Scientist: The target is the ribonuclease VapC from Xenorhabdus: MIKYMLDTNICIYTIKNKPQKVREAFYQHYGQLCISSVTLMELIYGAEKSANLKKNLDIIEGFAARLEVMTYGFDAAVHTGQIRAELAKNGTPIGPYDSMIAGHARSLGMVLVTNNTREFERVSGLRLEDWVLG

The starting minibinder is: QVDIRELVEEGRAAGKSDDDIFLEAMEAVREDVENGYPPLSDDDFEFLMENFSDNPGFSEAMTEYLFEYN

Here is the predicted structure of the unmutated complex.
């Protein structure tokens, strides 16, 4: 059963294959992991800007094969809108792609895995884990 | 080769915004690589991830870095 959604920063650490704690946590939870298609978009953007597009698209393909890519859909959008409005009212906005990822994780009842807990803990009803610090 | 931690300390002491400091750091890394120095050490990479992850455009910049120097 899928339980953990990785944010883009955790995907960067995982692809880099360091630090060891992130690598170990990834394999400990193998088969329970997903990413939002918003995160996939961010990774594809980095590869499309790079000098070696083919190599980097192959890296993304190999990474994506080890987890589920969840389509950002209607329920994710509803939760994202709620999050953005609530944080704007509080004067504590987060980045637009981060809000989409948070909304997606919350809509699916996932634990969001991130090293940026300071930012995401502003989102009510979102479960968080930090695999960098533990 | 630039000392990333010192660059950040000096920038904060000079009153620069974290956005400006992060951009300056990434430019310094790019220049170092062009001059034959290695890219960020693992420790400096983690330092940037911990200190600047909530900056606008951070994920895009680090994704670009990852795929340029992986």
């Amino acid at each position: 059963m899928i339980k953990y959604m990785l944010d883009t920063n955790i995907c960067i650490y995982t692809i880099k294959n360091k630090p060891q704690k992130v690598r170990e946590a990834f394999y400990q939870h193998y088969g329970q992991l997903c990413i939002s298609s918003v995160t996939l978009m961010e990774l594809i953007y980095g590869a499309e800007k790079s000098a070696n597009l083919k190599k980097n698209l192959d890296i993304i393909e190999g990474f994506a094969a080890r987890l589920e890519v969840m389509t950002y859909g209607f329920d994710a959008a509803v939760h994202t809108g709620q999050i953005r409005a609530e944080l704007a009212k509080n004067g504590t906005p987060i980045g637009p792609y981060d809000s989409m990822i948070a909304g997606h994780a919350r809509s699916l009842g996932m634990v969001l895995v991130t090293n940026n807990t300071r930012e995401f803990e502003r989102v009510s009803g979102l479960r968080l884990e930090d695999w960098v610090l533990g | 080769q630039v000392d990333i931690r010192e660059l950040v300390e000096e920038g904060r002491a000079a009153g620069k915004s974290d956005d400006d400091i992060f951009l300056e750091a990434m430019e310094a890394v790019r220049e170092d690589v062009e001059n034959g120095y290695p890219p960020l050490s693992d420790d400096d990479f983690e330092f940037l991830m911990e200190n600047f992850s909530d900056n606008p455009g951070f994920s895009e910049a680090m994704t670009e870095y990852l795929f340029e120097y992986n």

All structures and outcomes here are computed, not measured.

If M to I at position 62 and F to Q at 67 were the only differences from this starting reference, would binding stay the same?

Colleague: No, it is predicted to fall sharply, with no reliable pose. Binder M62 only grazes target I12, but F67 lies against target L43, G46, A47, N56 and I60. Polar glutamine may suit that largely nonpolar patch poorly.

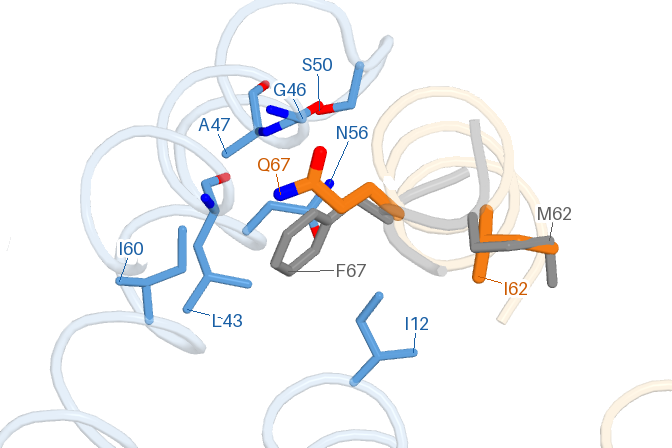
F to Q at 67 and M to I at 62, overlaid on the earlier pose near target I12, L43 and I60, with old side chains gray, new ones orange and target residues blue. In every panel, a dashed line is a polar contact in that particular model; the discussion ignores those that don't recur across predictions.

Scientist: Any benefit from S to P at 53 with S to K at 59?

Colleague: Yes, a predicted benefit, and this becomes the reference. Binder 59 trades a hydrogen bond to target N9 for salt bridges with target E42 and D98, acids that suit a lysine. Loop residue 53 still hydrogen-bonds to target N116, now through its backbone. Either change could be responsible.

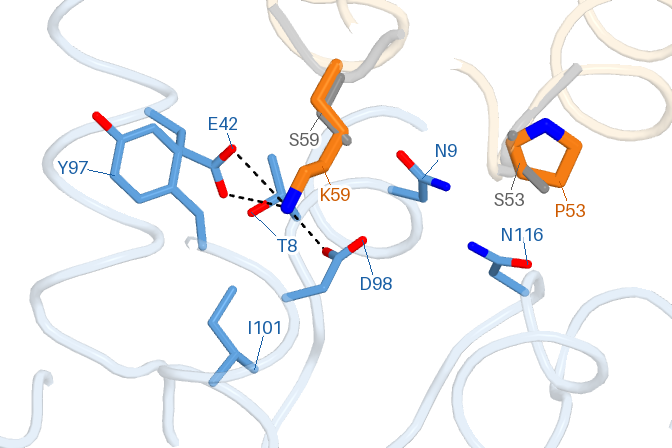
S to K at 59 and S to P at 53, with target E42, D98 and N116.

Scientist: True or false: a variant with F to M at 45 and K to G at 59 binds about as well as the reference.

Colleague: False; it is predicted to be far worse and has no dependable pose. It gives up both the ring resting on target I12 and K16 and the lysine's salt bridges, and glycine may also loosen the helix.

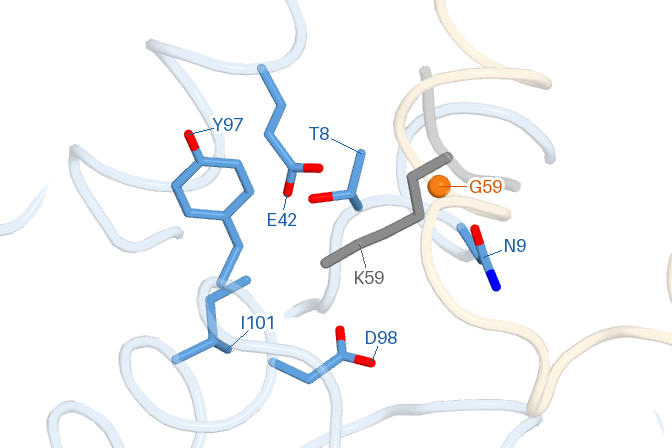
K to G at 59, with target E42 and D98.

Scientist: Where does T to I at 63 with N to Q at 70 land?

Colleague: Above the reference in the predictions, so it takes over. Threonine touches target I12, while the larger, nonpolar isoleucine also reaches target E42 and L43. The binder's last residue loses its hydrogen bond to target K16, so fuller packing at 63 seems the likelier cause.

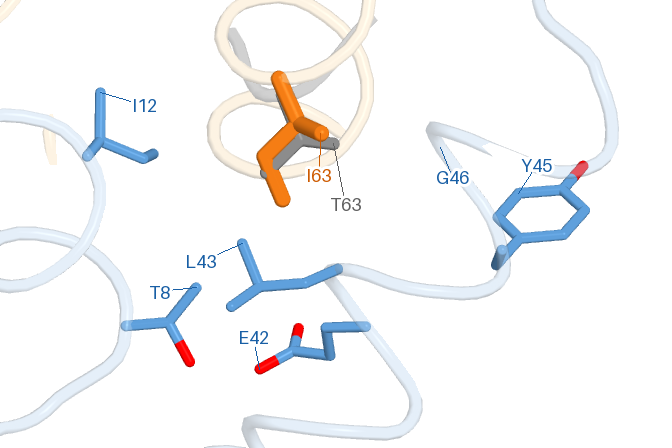
T to I at 63, with target I12, E42 and L43.

Scientist: Describe how a variant with D to E at 54 and E to K at 68 binds.

Colleague: Much as the reference does, by prediction, so neither change is kept. Binder E54 gains a salt bridge with target R118 but remains near the like charge of target E119. Binder 68 loses contact with target S50 and A51. Gain and loss may cancel.

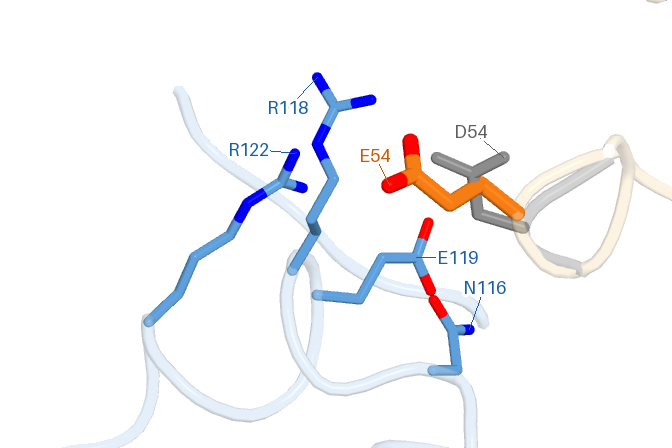
D to E at 54, with target R118 and E119.

Scientist: Would binding hold steady with F to L at 45 and E to K at 60?

Colleague: No, it is expected to drop steeply, and no convincing pose emerges. Leucine may not replace the ring against target I12 and K16, though reversing the charge that rests on target Y45 could also matter.

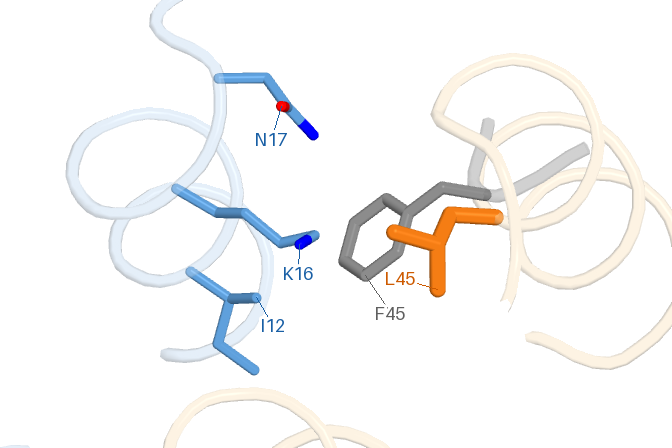
F to L at 45, with target I12 and K16.

Scientist: Anything gained from F to L at 67 with E to K at 68?

Colleague: No predicted benefit or harm, and the reference stays. Leucine retains target G46, A47 and N56 but loses I60 and the backbone hydrogen bond to N56. Binder K68 again finds no lasting partner. A smaller nonpolar residue appears tolerable at 67.

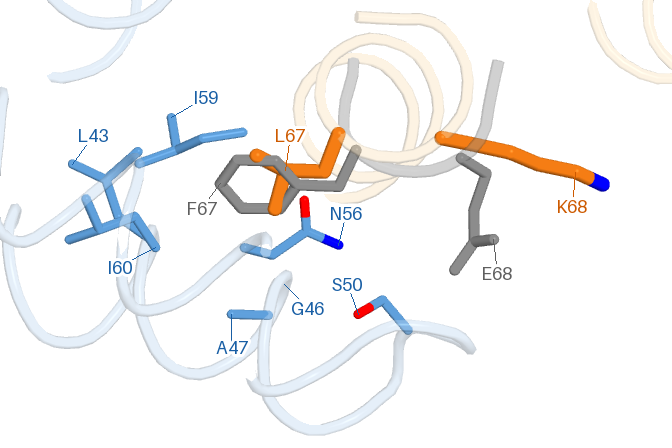
F to L at 67 and E to K at 68, with target G46, A47, S50 and N56.

Scientist: True or false: F to Y at 45 with L to F at 66 leaves binding about equal.

Colleague: False; modelled binding is much weaker. Binder 45 keeps target K16 but loses I12, while phenylalanine at 66 touches target I12, I15 and K16, as leucine does. The added hydroxyl or the extra bulk may disturb the fit around I12.

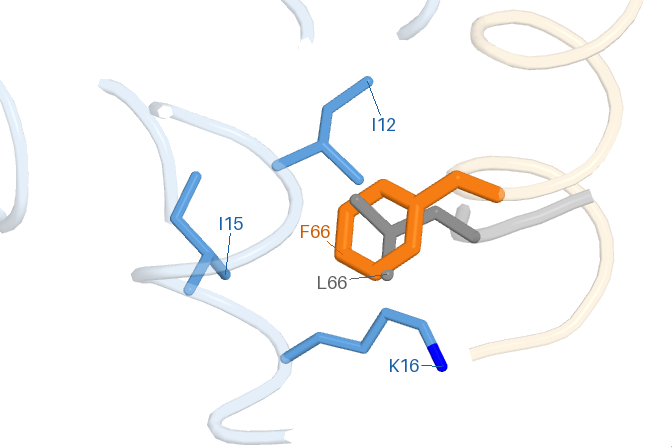
L to F at 66, with target I12, I15 and K16.

Scientist: Where does F to I at 45 with D to Y at 54 fall?

Colleague: Far below the reference, with no trustworthy pose predicted. Tyrosine removes a negative charge beside target E119 but adds bulk. Losing the binder's ring on target I12 and K16 is again a suspect.

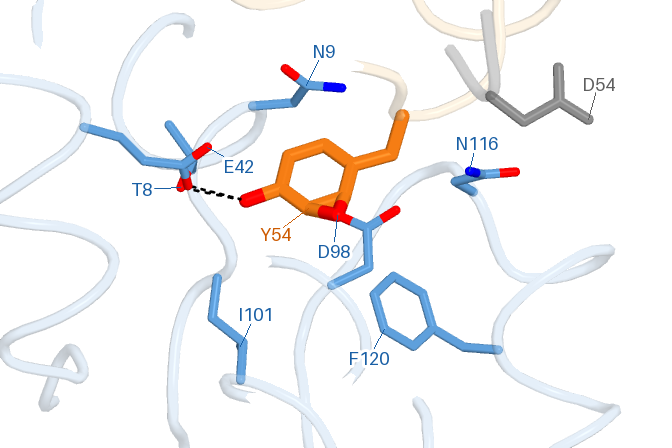
D to Y at 54, with target N116 among the surrounding residues.

Scientist: How does a variant with D to S at 54 and N to V at 55 bind?

Colleague: More tightly, by prediction, making it the reference. Small, neutral serine keeps the contact with target E119 without the charge repulsion, a plausible source of the gain. Binder 55 has no persistent target contact before or after, though it could influence the loop's shape.

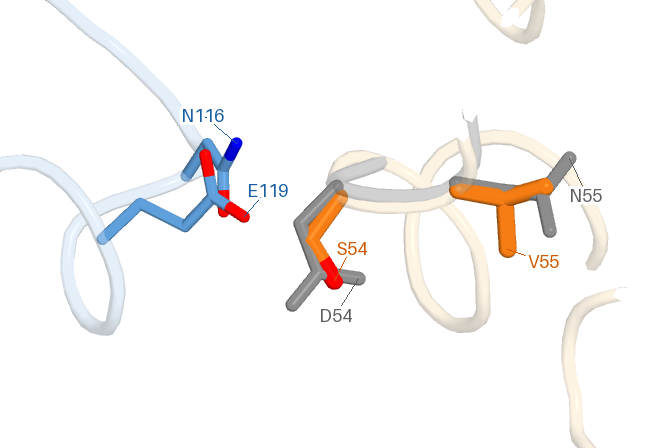
D to S at 54 and N to V at 55, with target N116 and E119.

Scientist: Would binding be unchanged by E to D at 46 and K to A at 59?

Colleague: No, computed binding decreases. The shorter acid at 46 leaves target P19 and only brushes Y13 and K16. Alanine still touches target T8 but cannot pair with E42 and D98, which probably contributes.

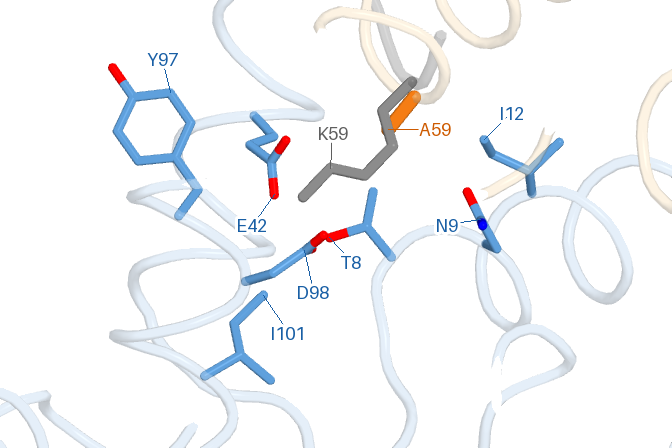
K to A at 59, with target T8, E42 and D98.

Scientist: Does M to F at 49 with F to W at 58 help?

Colleague: No, the pair is a large predicted liability. Binder 49 still lies on target N9, I12 and Y13 but loses its backbone hydrogen bond to N115. Binder 58 only skims target N9 either way. Larger rings may shift the binder, since its D42 also loses a salt bridge with target K18.

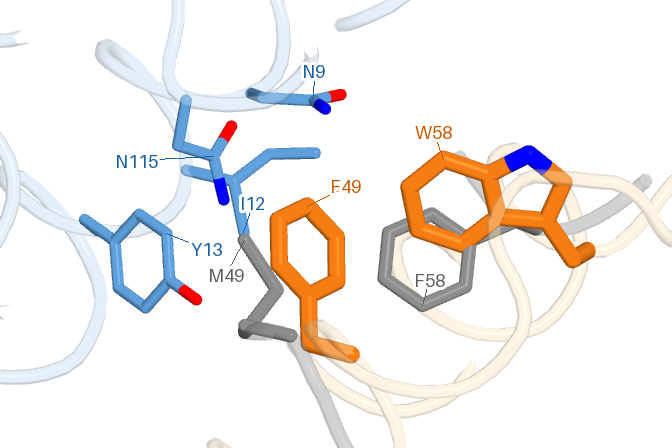
M to F at 49 and F to W at 58, with target N9, I12, Y13 and N115.

Scientist: True or false: P to A at 53 with M to I at 62 matches the reference.

Colleague: False; it is predicted to bind worse. Isoleucine makes fuller contact with target I12, but alanine loses the backbone hydrogen bond to target N116. Proline's rigidity may help position that loop, although the change at 62 could be costly too.

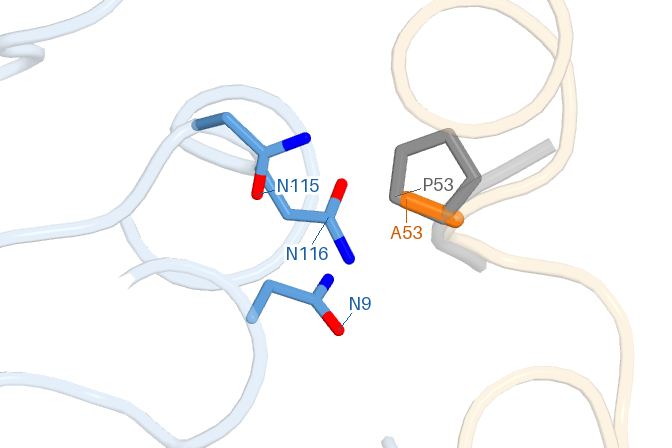
P to A at 53, with target N115 and N116.

Scientist: Where does F to H at 58 with F to L at 67 land?

Colleague: Far below, in the predictions. Leucine loses target I60, and histidine loses the faint contact with target N9. Since L67 is tolerated in an earlier variant, suspicion falls on 58. Its slight target contact doesn't explain such a drop; perhaps the ring supports the binder's own fold.

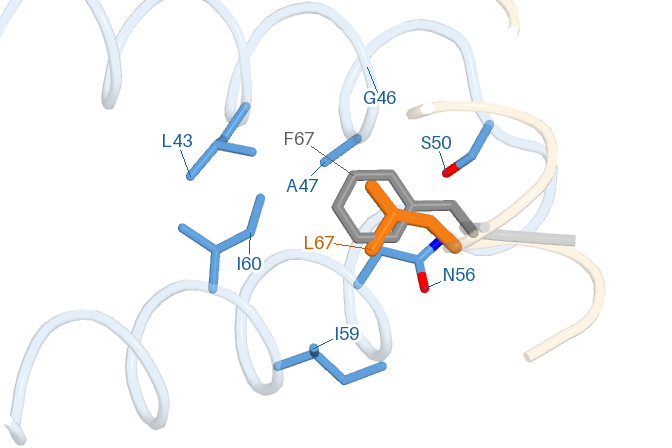
F to L at 67, with target G46, A47, N56 and I60.

Scientist: Describe binding with F to L at 58 and K to M at 59.

Colleague: It is expected to be far weaker. Methionine lies against target T8 and N9 but has no charge to offer target E42 and D98. Leucine at 58 loses touch with the target. Either change may contribute.

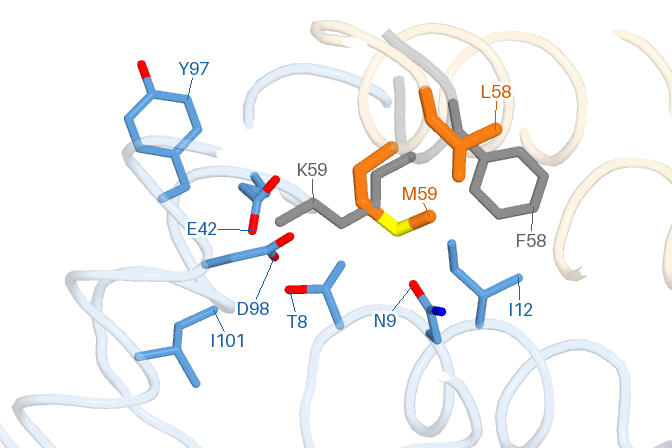
K to M at 59 and F to L at 58, with target T8, N9, E42 and D98.

Scientist: Would binding remain the same with E to A at 50 and I to A at 63?

Colleague: No, a large decrease is predicted. Binder E50 only grazes target Y13 and V132, so it has little to lose. I63 sits against target I12, E42 and L43, whereas alanine hardly reaches the surface, probably leaving a gap.

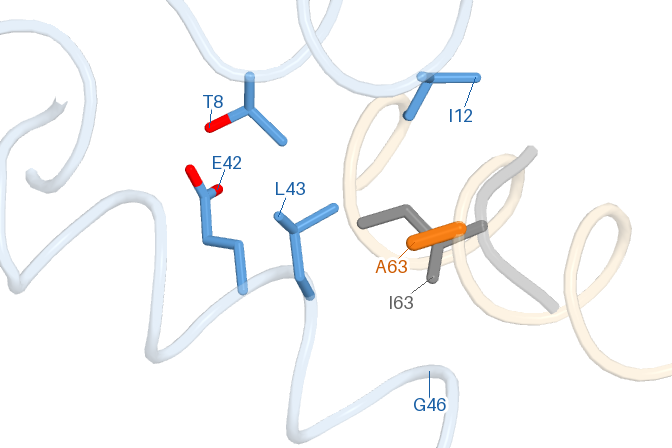
I to A at 63, with target I12, E42 and L43.

Scientist: Any benefit from E to Q at 50 with L to D at 66?

Colleague: None; the predicted cost is large. Glutamine keeps the same marginal contacts. Aspartate forms a salt bridge with target K16 but abandons I12 and I15, suggesting that a charge pair cannot replace nonpolar packing here.

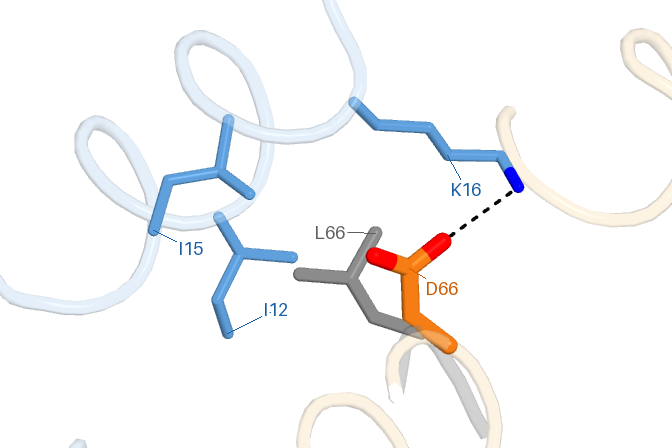
L to D at 66, with target I12, I15 and K16.

Scientist: True or false: F to E at 45 with P to S at 53 binds about equally.

Colleague: False; it is modelled as far weaker. Binder E45 pairs with target K16 but leaves I12, and binder D42 loses its own bridge to K16, so the acids may compete. Serine at 53 loses the hydrogen bond to target N116.

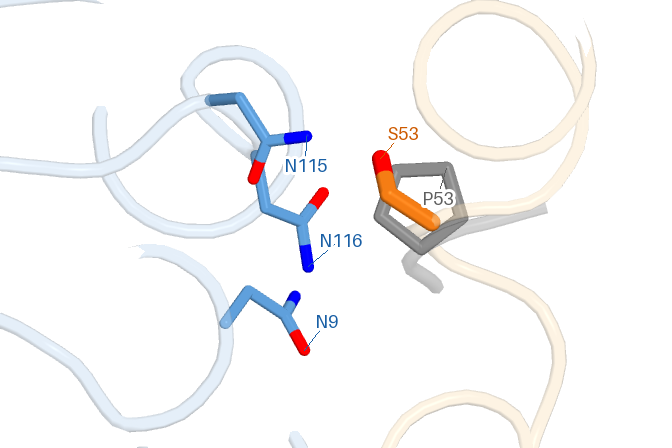
P to S at 53, with target N9, N115 and N116.

Scientist: Which design is best overall?

Colleague: The reference carrying P53, S54, V55, K59, I63 and Q70, predicted to bind far better than the start, with a confidently modelled interface: QVDIRELVEEGRAAGKSDDDIFLEAMEAVREDVENGYPPLSDDDFEFLMENFPSVPGFKEAMIEYLFEYQ

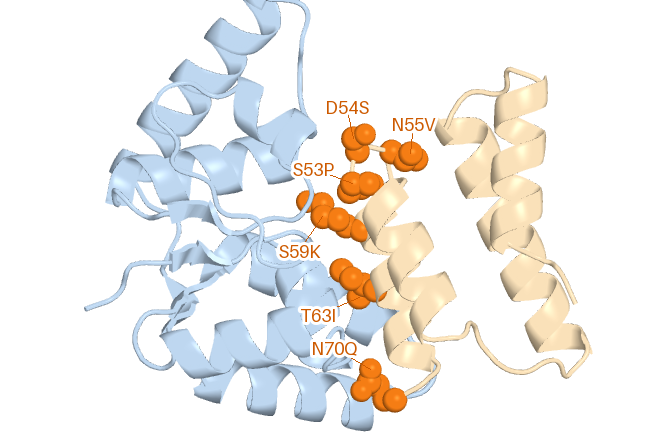
The final complex, with the target pale blue, the binder pale orange and side chains that differ from the start as orange spheres.

Scientist: What does this target want from a binder?

Colleague: The predictions favor nonpolar side chains around target I12: binder F45, M49, I63 and L66. Phenylalanine or leucine at binder 67 covers target G46 and A47. Charges complement this core, with binder K59 meeting target E42 and D98, binder D42 meeting target K16 and K18, and binder E64 meeting target K49. In the loop, they favor proline at 53 against target N116 and a small neutral residue at 54 beside target E119.

They disfavor replacing binder F45 or F58, removing the charge at 59, shrinking 63 to alanine, or trading nonpolar contact for a salt bridge at 45 or 66. Because every variant pairs its changes, these single-position preferences remain inferences.